Nanobody design review: a DUF2169 domain-containing protein from Pseudomonadota

The surface covered by the nanobody on this DUF2169 domain-containing protein consisted of β-strands and neighboring loops, where aromatic and aliphatic side chains lay among charged ones, many of them acidic.

Target sequence: MSQPRFPYPLQPLRVPGGWHITVNTLFEVEPGPDTMQWFSSALLLWGSCRDTGYCFNSHFEPEDDPDGEFVLEMGKVQYDRHGKIVRGSDAFLGEFRTRSKAAFIARVELFMQDPAA

Starting nanobody sequence: QVQLQESGGGLVQPGGSLRLSCAASGFTFSNGTMYWVRQAPEKGLEWVSVISYDGGSIYYADSVKGRFTVSRDNAKNTLYLQMNSLKPEDAAQYYCAKKDNKFSGEVTIVRGQGTQVTVSS

Backbone model:
Amino acid sequence: MSQPRFPYPLQPLRVPGGWHITVNTLFEVEPGPDTMQWFSSALLLWGSCRDTGYCFNSHFEPEDDPDGEFVLEMGKVQYDRHGKIVRGSDAFLGEFRTRSKAAFIARVELFMQDPAA
Amino acid sequence: QVQLQESGGGLVQPGGSLRLSCAASGFTFSNGTMYWVRQAPEKGLEWVSVISYDGGSIYYADSVKGRFTVSRDNAKNTLYLQMNSLKPEDAAQYYCAKKDNKFSGEVTIVRGQGTQVTVSS
């Protein structure tokens, strides 16, 4: 095959200005017995806002269990003048867990829109 | 700094029970998911159990389902693993662990020194 295709496109997200999605392996598919390969990445979504220092990462856990959960981890970091995260500046703000992909997406979008809430 | 200290291991006969504890400090224990993992000689690290920050989500490896119970006491910053109906294949060094919440994109775990569980007749 000269041009293989993924069976699923990436999940659309509403990304506010100033945010950058650095890792995106969240596809338009629900977790299920036949789709777990699409939820096995150590990072499903990873995003950051350079101007504010807010950031998040996410994964699905347990990796191979269709009855598992989306896990959103929220934080804040400082950046140096070269755009690198300052060592030891990480602040963990908390996590959010849900079995619902729709609820997970909504919470990610809410965090990006209002991370201080 | 993050510190995790496991205790409660020992020698038991097959079918016996042990209760492991993990004392946590240096972070906000109630904000994050905790894990039990184990390592037998000549084997890789195997996850055993997962418990969410509030205890609302709990998962077990198939090999321990129905025999092990994870719990946490957020007021005491302590994670527990009740192990019943122990089998020789459960013999391992047991660790409590948490995910390192660095946001550089690298995923790592932090664990304690572990506590040894030995099952022998």

The target's strands contributed residues such as Asn57, His59, Glu61, Glu73, Phe92, Glu95 and Arg97, and its loops added Pro62, Asp67, Ile85 and Asp90. Numbering is sequential along each chain and follows no antibody scheme. Every structure and binding verdict here came from computation, not experiment. Each mutant was made from and compared with the template, meaning the best design up to that point.

Mutant 1. Versus the template, Lys102→Ser in CDR3 was predicted to bind about equally well. The starting nanobody could not be placed reliably on the target, so the lysine's contacts were unknown, while the serine only grazed target Asp90. A long, positive side chain seemed dispensable here in this background, but the substitution offered no advantage and was not kept.

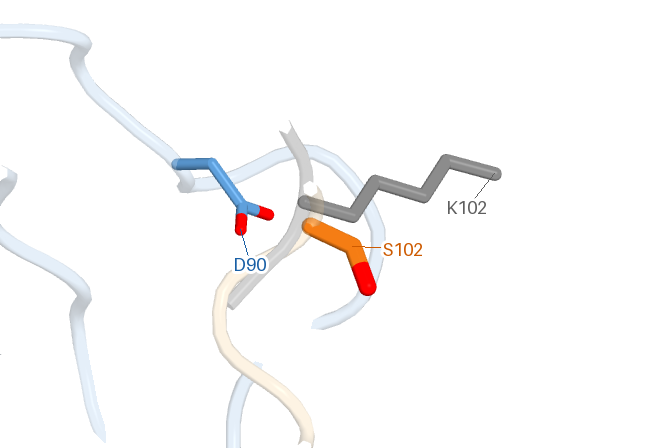
Lys102→Ser with target Asp90, showing the old side chain in gray, the new one in orange and the target in blue. Here and below, any dashes link polar atoms that lie close in one sampled model; the text counts only contacts that most of the models share.

Mutant 2. Per the model, Tyr53→Leu + Lys99→Asn + Lys102→Thr + Phe103→Pro probably lowered affinity for the target. The set took an aromatic ring from CDR2 and another from CDR3, which also lost two positive charges and acquired a backbone-restricting proline. Neither design had a dependable pose, and the loss could not be assigned to any one substitution.

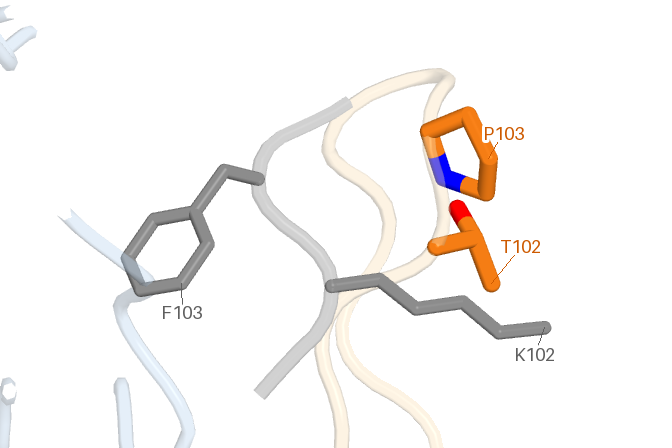
Phe103→Pro and Lys102→Thr, with the old binder laid onto the new pose.

Mutant 3. Phe103→Val was computed to be unfavorable for binding. Valine kept this CDR3 position hydrophobic but replaced a broad ring with a short, branched group. No trustworthy contacts were available for either residue, though the result suggested that size or shape mattered beyond hydrophobicity alone.

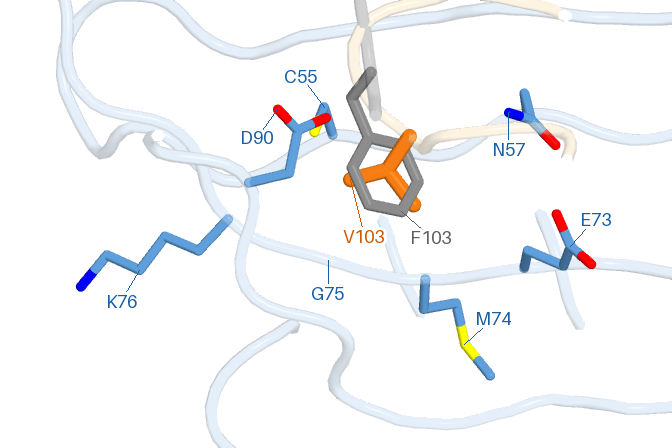
Phe103→Val with target residues including Cys55, Asn57, Glu73, Met74 and Gly75.

Mutant 4. Of the template and the Tyr59→Gln mutant, the better predicted binder was the template. Glutamine preserved hydrogen-bonding ability at this CDR2 position while giving up the flat, rigid ring. The ring may have been useful, but both complexes were too uncertain to identify a partner for it.

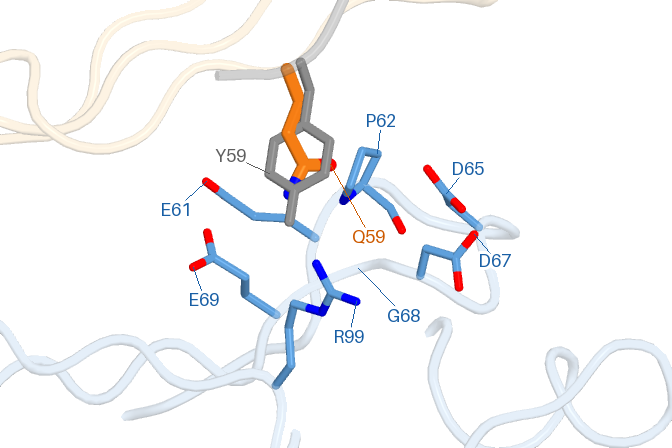
Tyr59→Gln with target residues including Pro62, Asp67, Gly68 and Glu69.

Mutant 5. Benchmarked against the template, the Asn31→Thr mutant ranked about equally for predicted binding. One small, neutral, polar CDR1 side chain replaced another, and the binding mode stayed unresolved. The exchange appeared to be tolerated, and the template retained asparagine.

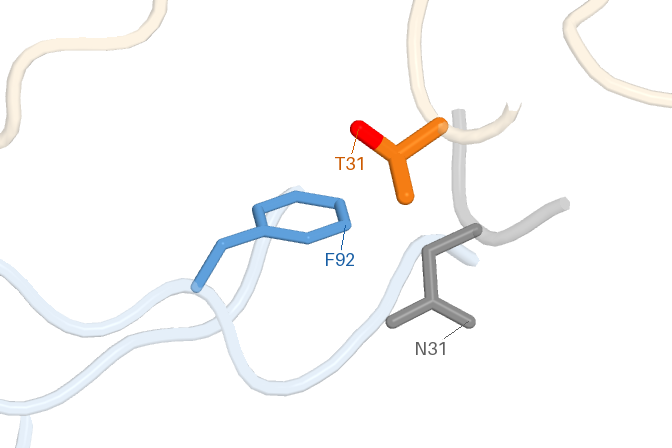
Asn31→Thr with target Phe92.

Mutant 6. Versus the template, Ser52→Gly was expected to bind worse. Glycine removed a hydroxyl from CDR2 and allowed the backbone more freedom. Either a lost side-chain interaction or a looser loop could have been responsible, and without a credible pose the two could not be separated.

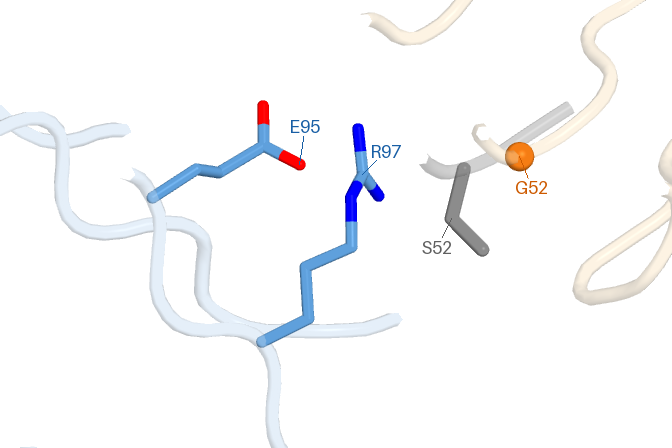
Ser52→Gly with target Glu95 and Arg97.

Mutant 7. Per the model, Tyr35→Ala probably reduced affinity. The substitution cut the side chain at the end of CDR1 back to a methyl group, removing both a packing surface and a hydrogen-bonding hydroxyl. Contacts were uncertain before and after, so the tyrosine might have supported either the interface or the nanobody's own structure.

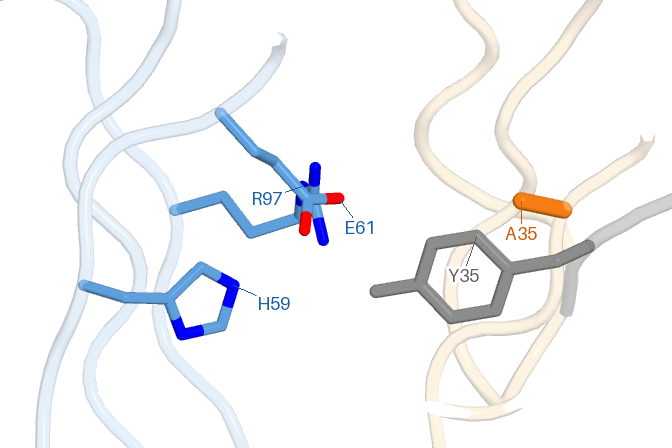
Tyr35→Ala with target His59, Glu61 and Arg97.

Mutant 8. Val50→Lys + Ser52→Asp + Asn101→Tyr + Lys102→Asn was unfavorable for modelled binding. CDR2 received two charges in place of small neutral residues, while CDR3 gained a bulky ring and lost a charge. Charged groups are costly to bury without partners, but neither complex was defined well enough to test that explanation or single out a substitution.

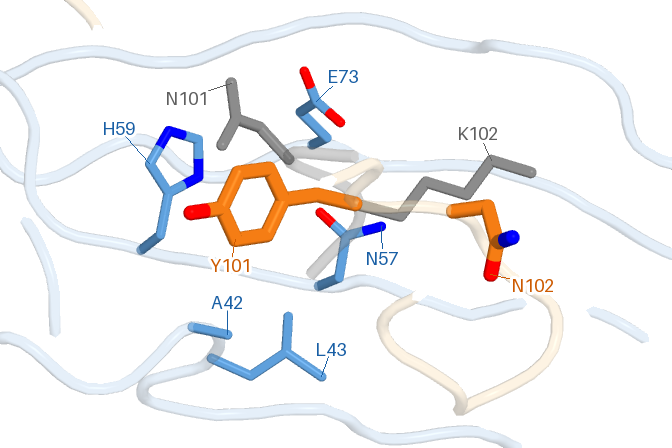
Asn101→Tyr and Lys102→Asn, with the old binder laid onto the new pose, beside target Ala42, Leu43, Asn57, His59 and Glu73.

Mutant 9. Between the template and the Tyr59→Trp mutant, the model favored the template as the binder. Tryptophan kept the CDR2 position aromatic but enlarged the ring system and dropped the hydroxyl, again without a settled pose. Since glutamine had also fared worse, the position seemed to prefer tyrosine's particular combination of size, shape and polarity.

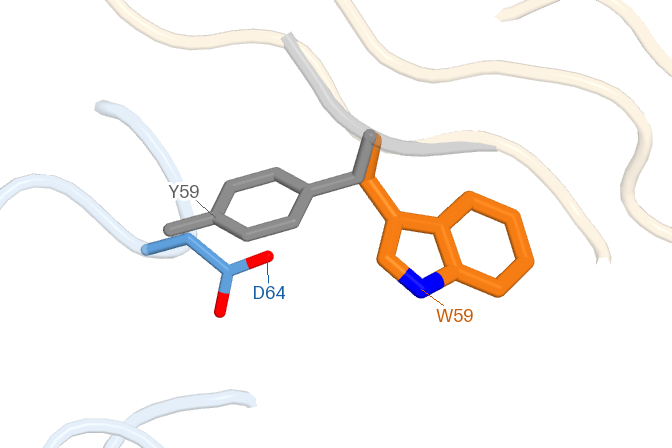
Tyr59→Trp, with the old binder laid onto the new pose, beside target Asp64.

Mutant 10. Benchmarked against the template, the Asn31→His + Gly32→Arg + Thr33→Asp + Val107→Trp mutant ranked lower for computed binding. Three consecutive CDR1 residues changed, introducing bulk and opposite charges, and a large indole replaced valine in CDR3. No reliable contacts explained the result, and none of the four substitutions was isolated.

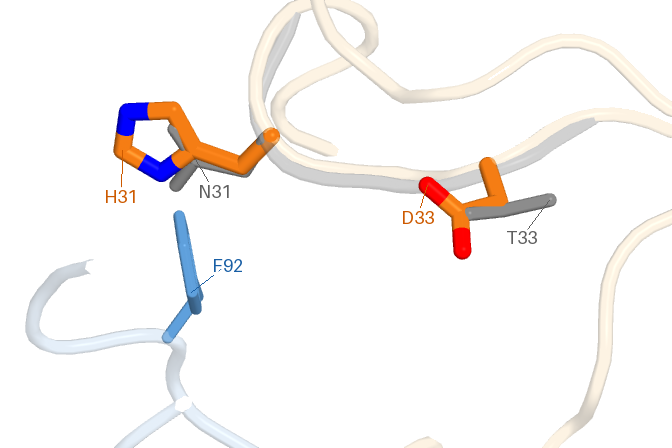
Asn31→His and Thr33→Asp, with the old binder laid onto the new pose, beside target Phe92.

Mutant 11. Versus the template, Ser104→Phe was predicted to bind less well. A large hydrophobic ring replaced a small polar group beside the binder's Phe103. Crowding in CDR3 was plausible, although the poses were too doubtful to show it. The starting sequence remained the template.

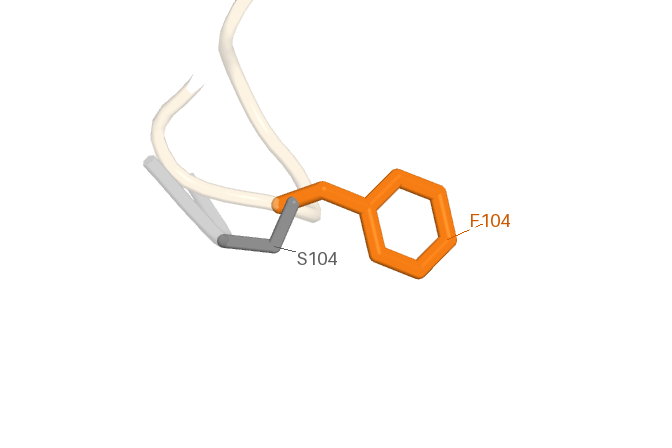
Ser104→Phe, with the old binder laid onto the new pose.

Mutant 12. Per the model, Gly105→Lys probably boosted affinity for the target, and this mutant became the template. The nanobody could now be placed on the target, yet the lysine made no consistent contact with it, so direct interactions did not explain the gain. Replacing glycine may have restricted CDR3 to more useful conformations, or the added positive charge may have suited the acidic surface from a distance.

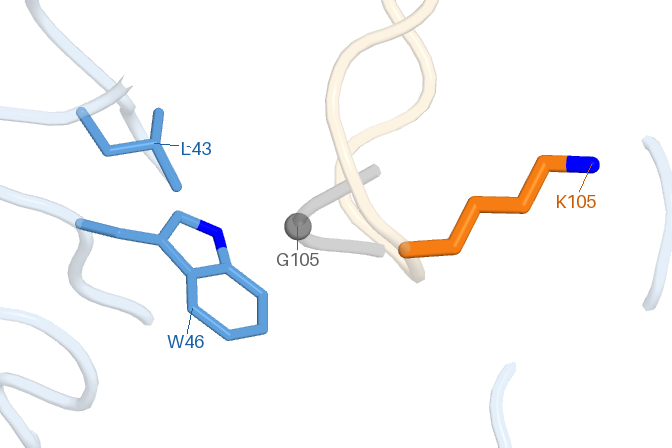
Gly105→Lys with target Leu43 and Trp46.

Mutant 13. Gly32→Tyr was predicted to be unfavorable for binding. The CDR1 glycine had lightly touched target Phe92 and Glu95, whereas the tyrosine only brushed target Asp90. Elsewhere, the binder's Lys99 lost its hydrogen bond to target His59. In this background the ring may have shifted the loops without adding enough packing to compensate, and the template kept glycine.

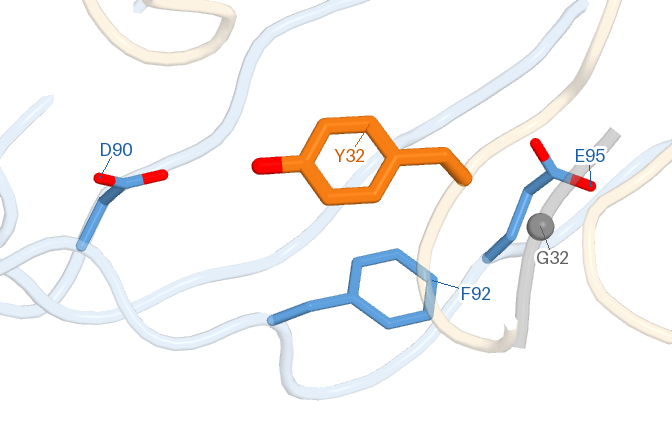
Gly32→Tyr with target Asp90, Phe92 and Glu95.

Mutant 14. Of the template and the Asn101→Leu mutant, the better predicted binder was the template, by a wide margin. The CDR3 asparagine had rested against target Phe92, and with leucine the complex no longer had a dependable arrangement. Leucine is of roughly similar size and would ordinarily suit an aromatic neighbor, so the large loss suggested a role for the polar amide beyond that packing.

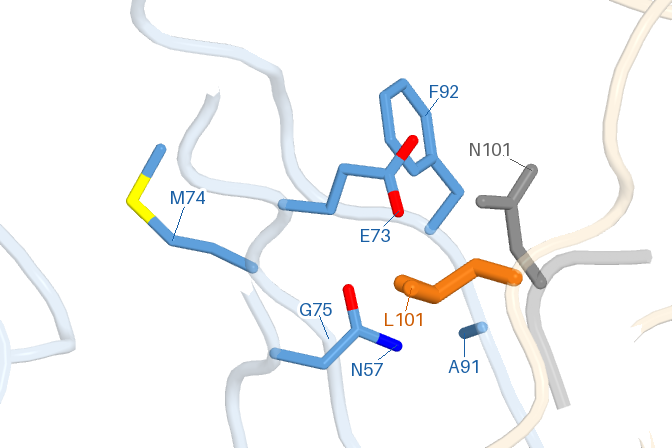
Asn101→Leu with target residues including Asn57, Glu73 and Phe92.

Mutant 15. Benchmarked against the template, the Gly32→Tyr + Tyr53→Arg + Lys99→Arg + Lys105→Gly mutant ranked higher for predicted binding, and all four substitutions were carried forward. In CDR2, Tyr53 had lain against target Glu95, while Arg53 formed a salt bridge with it and packed against both it and target Phe92. In CDR3, Lys99 had hydrogen-bonded to target His59, while Arg99 leaned on that histidine and bonded to the backbone of target Ala42. Tyr32 had no persistent contact in place of glycine's slight ones with target Phe92 and Glu95, and Gly105, unlike the lysine, skimmed target Leu43 and Trp46. The binder's Phe103 and Val107 gained packing against target Asp90 and Leu43, respectively, but its Asn31 lost packing against target Phe92 and its Thr33 lost a hydrogen bond to target Glu95. The arginines' flat, hydrogen-bonding guanidinium groups offered a plausible explanation, but the gain could be credited only to the whole set.

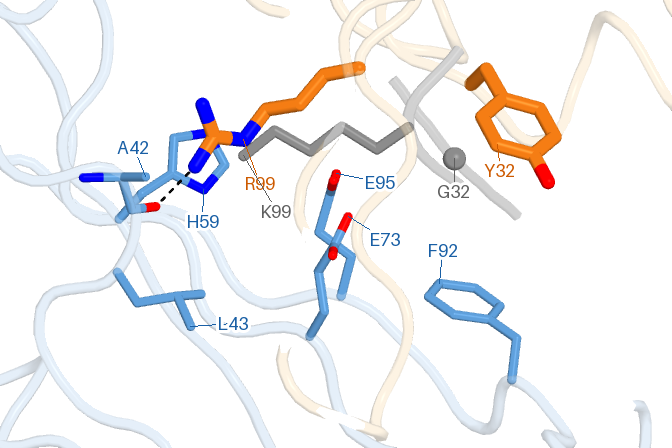
Lys99→Arg and Gly32→Tyr with target Ala42, Leu43, His59, Glu73, Phe92 and Glu95.

Mutant 16. Versus the template, Arg99→Leu was computed to bind far worse. Arginine had supplied a hydrogen bond to the backbone of target Ala42 and packing against target His59, whereas the leucine mutant could not be positioned with any assurance. Since lysine had also engaged that histidine, this CDR3 position appeared to need a long, positive hydrogen-bond donor. Arginine was retained.

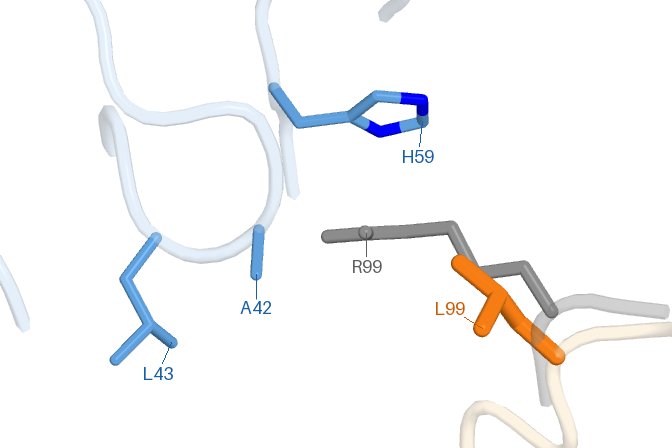
Arg99→Leu with target Ala42, Leu43 and His59.

Mutant 17. Per the model, Gly105→Lys probably raised affinity, and it was adopted into the template. Glycine had made glancing contact with target Leu43 and Trp46, and lysine merely brushed Trp46. The larger changes lay elsewhere. The binder's Thr33 regained its hydrogen bond to target Glu95 and packed against target Arg97, while binder Arg99 traded its bond to the target's Ala42 backbone for one to His59. The salt bridge from binder Arg53 to target Glu95 disappeared, as did a hydrogen bond from binder Tyr59 to target Glu69. Lysine had thus outranked glycine in two backgrounds with almost no target contact, which pointed to an indirect effect on loop shape or overall charge.

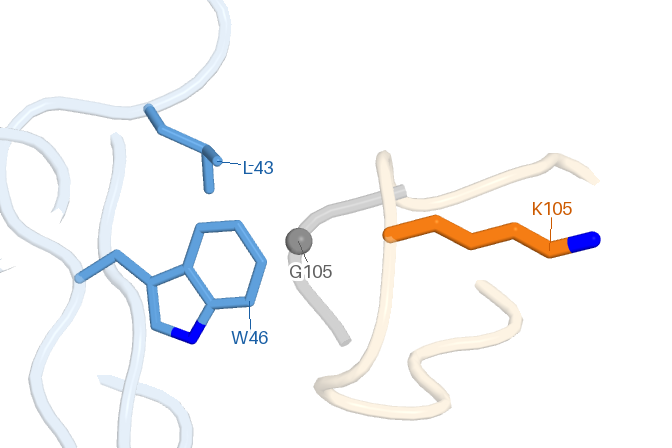
Gly105→Lys beside target Leu43 and Trp46.

The best design overall was mutant 17, which differed from the start by Gly32→Tyr + Tyr53→Arg + Lys99→Arg + Gly105→Lys. It ranked far above the start for predicted binding, and its interface was modelled with moderate confidence.

Final nanobody sequence: QVQLQESGGGLVQPGGSLRLSCAASGFTFSNYTMYWVRQAPEKGLEWVSVISRDGGSIYYADSVKGRFTVSRDNAKNTLYLQMNSLKPEDAAQYYCAKRDNKFSKEVTIVRGQGTQVTVSS

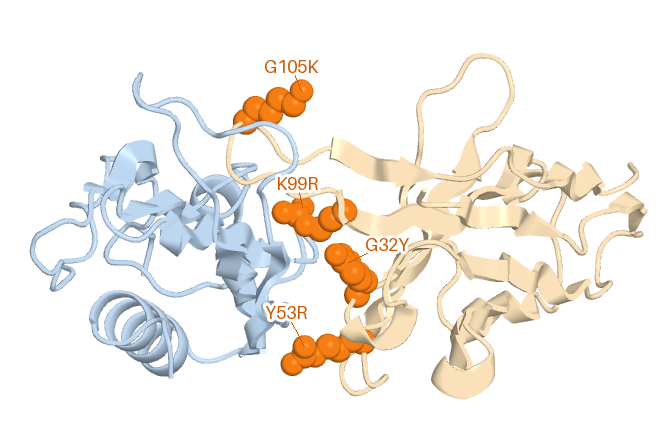
The whole final complex, with the target in pale blue, the binder in pale orange and the side chains that differ from the start as orange spheres.

Against this target, the predictions favored a CDR3 that combined polar anchors with an aromatic ring. In the final model, binder Arg99 engaged target His59 and formed a salt bridge with Glu73, while binder Asn101 hydrogen-bonded to target Asn57 and Glu73. The binder's Phe103 lay across the target's strands, covering Cys55 to Asn57, Glu73 to Gly75, and Phe92. Beside it, the small Ser104 fitted against target Ile85, and Lys102 paired with target Asp90, although serine had served about as well at 102 in the starting background. Lysine was preferred to glycine at binder position 105.

Outside CDR3, the predictions favored tyrosines and small hydroxyl-bearing residues. Binder Tyr35 hydrogen-bonded to target Glu61, and binder Tyr59 packed against target Pro62, Gly68 and Glu69 while bonding to the Asp67 backbone. Framework Trp47 also met target Pro62. On the binder's side, Thr33 bonded to target Glu95 and Arg97, Ser52 rested on that same arginine, and Ser57 bonded to target Glu69. Support was weaker for binder Tyr32, which packed against target Phe92 but had ranked lower when introduced alone, and for binder Arg53, which was never tested alone and did not keep its salt bridge.

Above all, the predictions argued against replacing the binder's Arg99 or Asn101 with a nonpolar residue such as leucine. They also disfavored shrinking its Phe103, Tyr35 or Ser52, exchanging Tyr59 for glutamine or tryptophan, and putting a bulky ring at 104. The preferred binder offered a long, positive side chain at 99, a small amide at 101 and a phenyl ring at 103, supported by tyrosines at 35 and 59.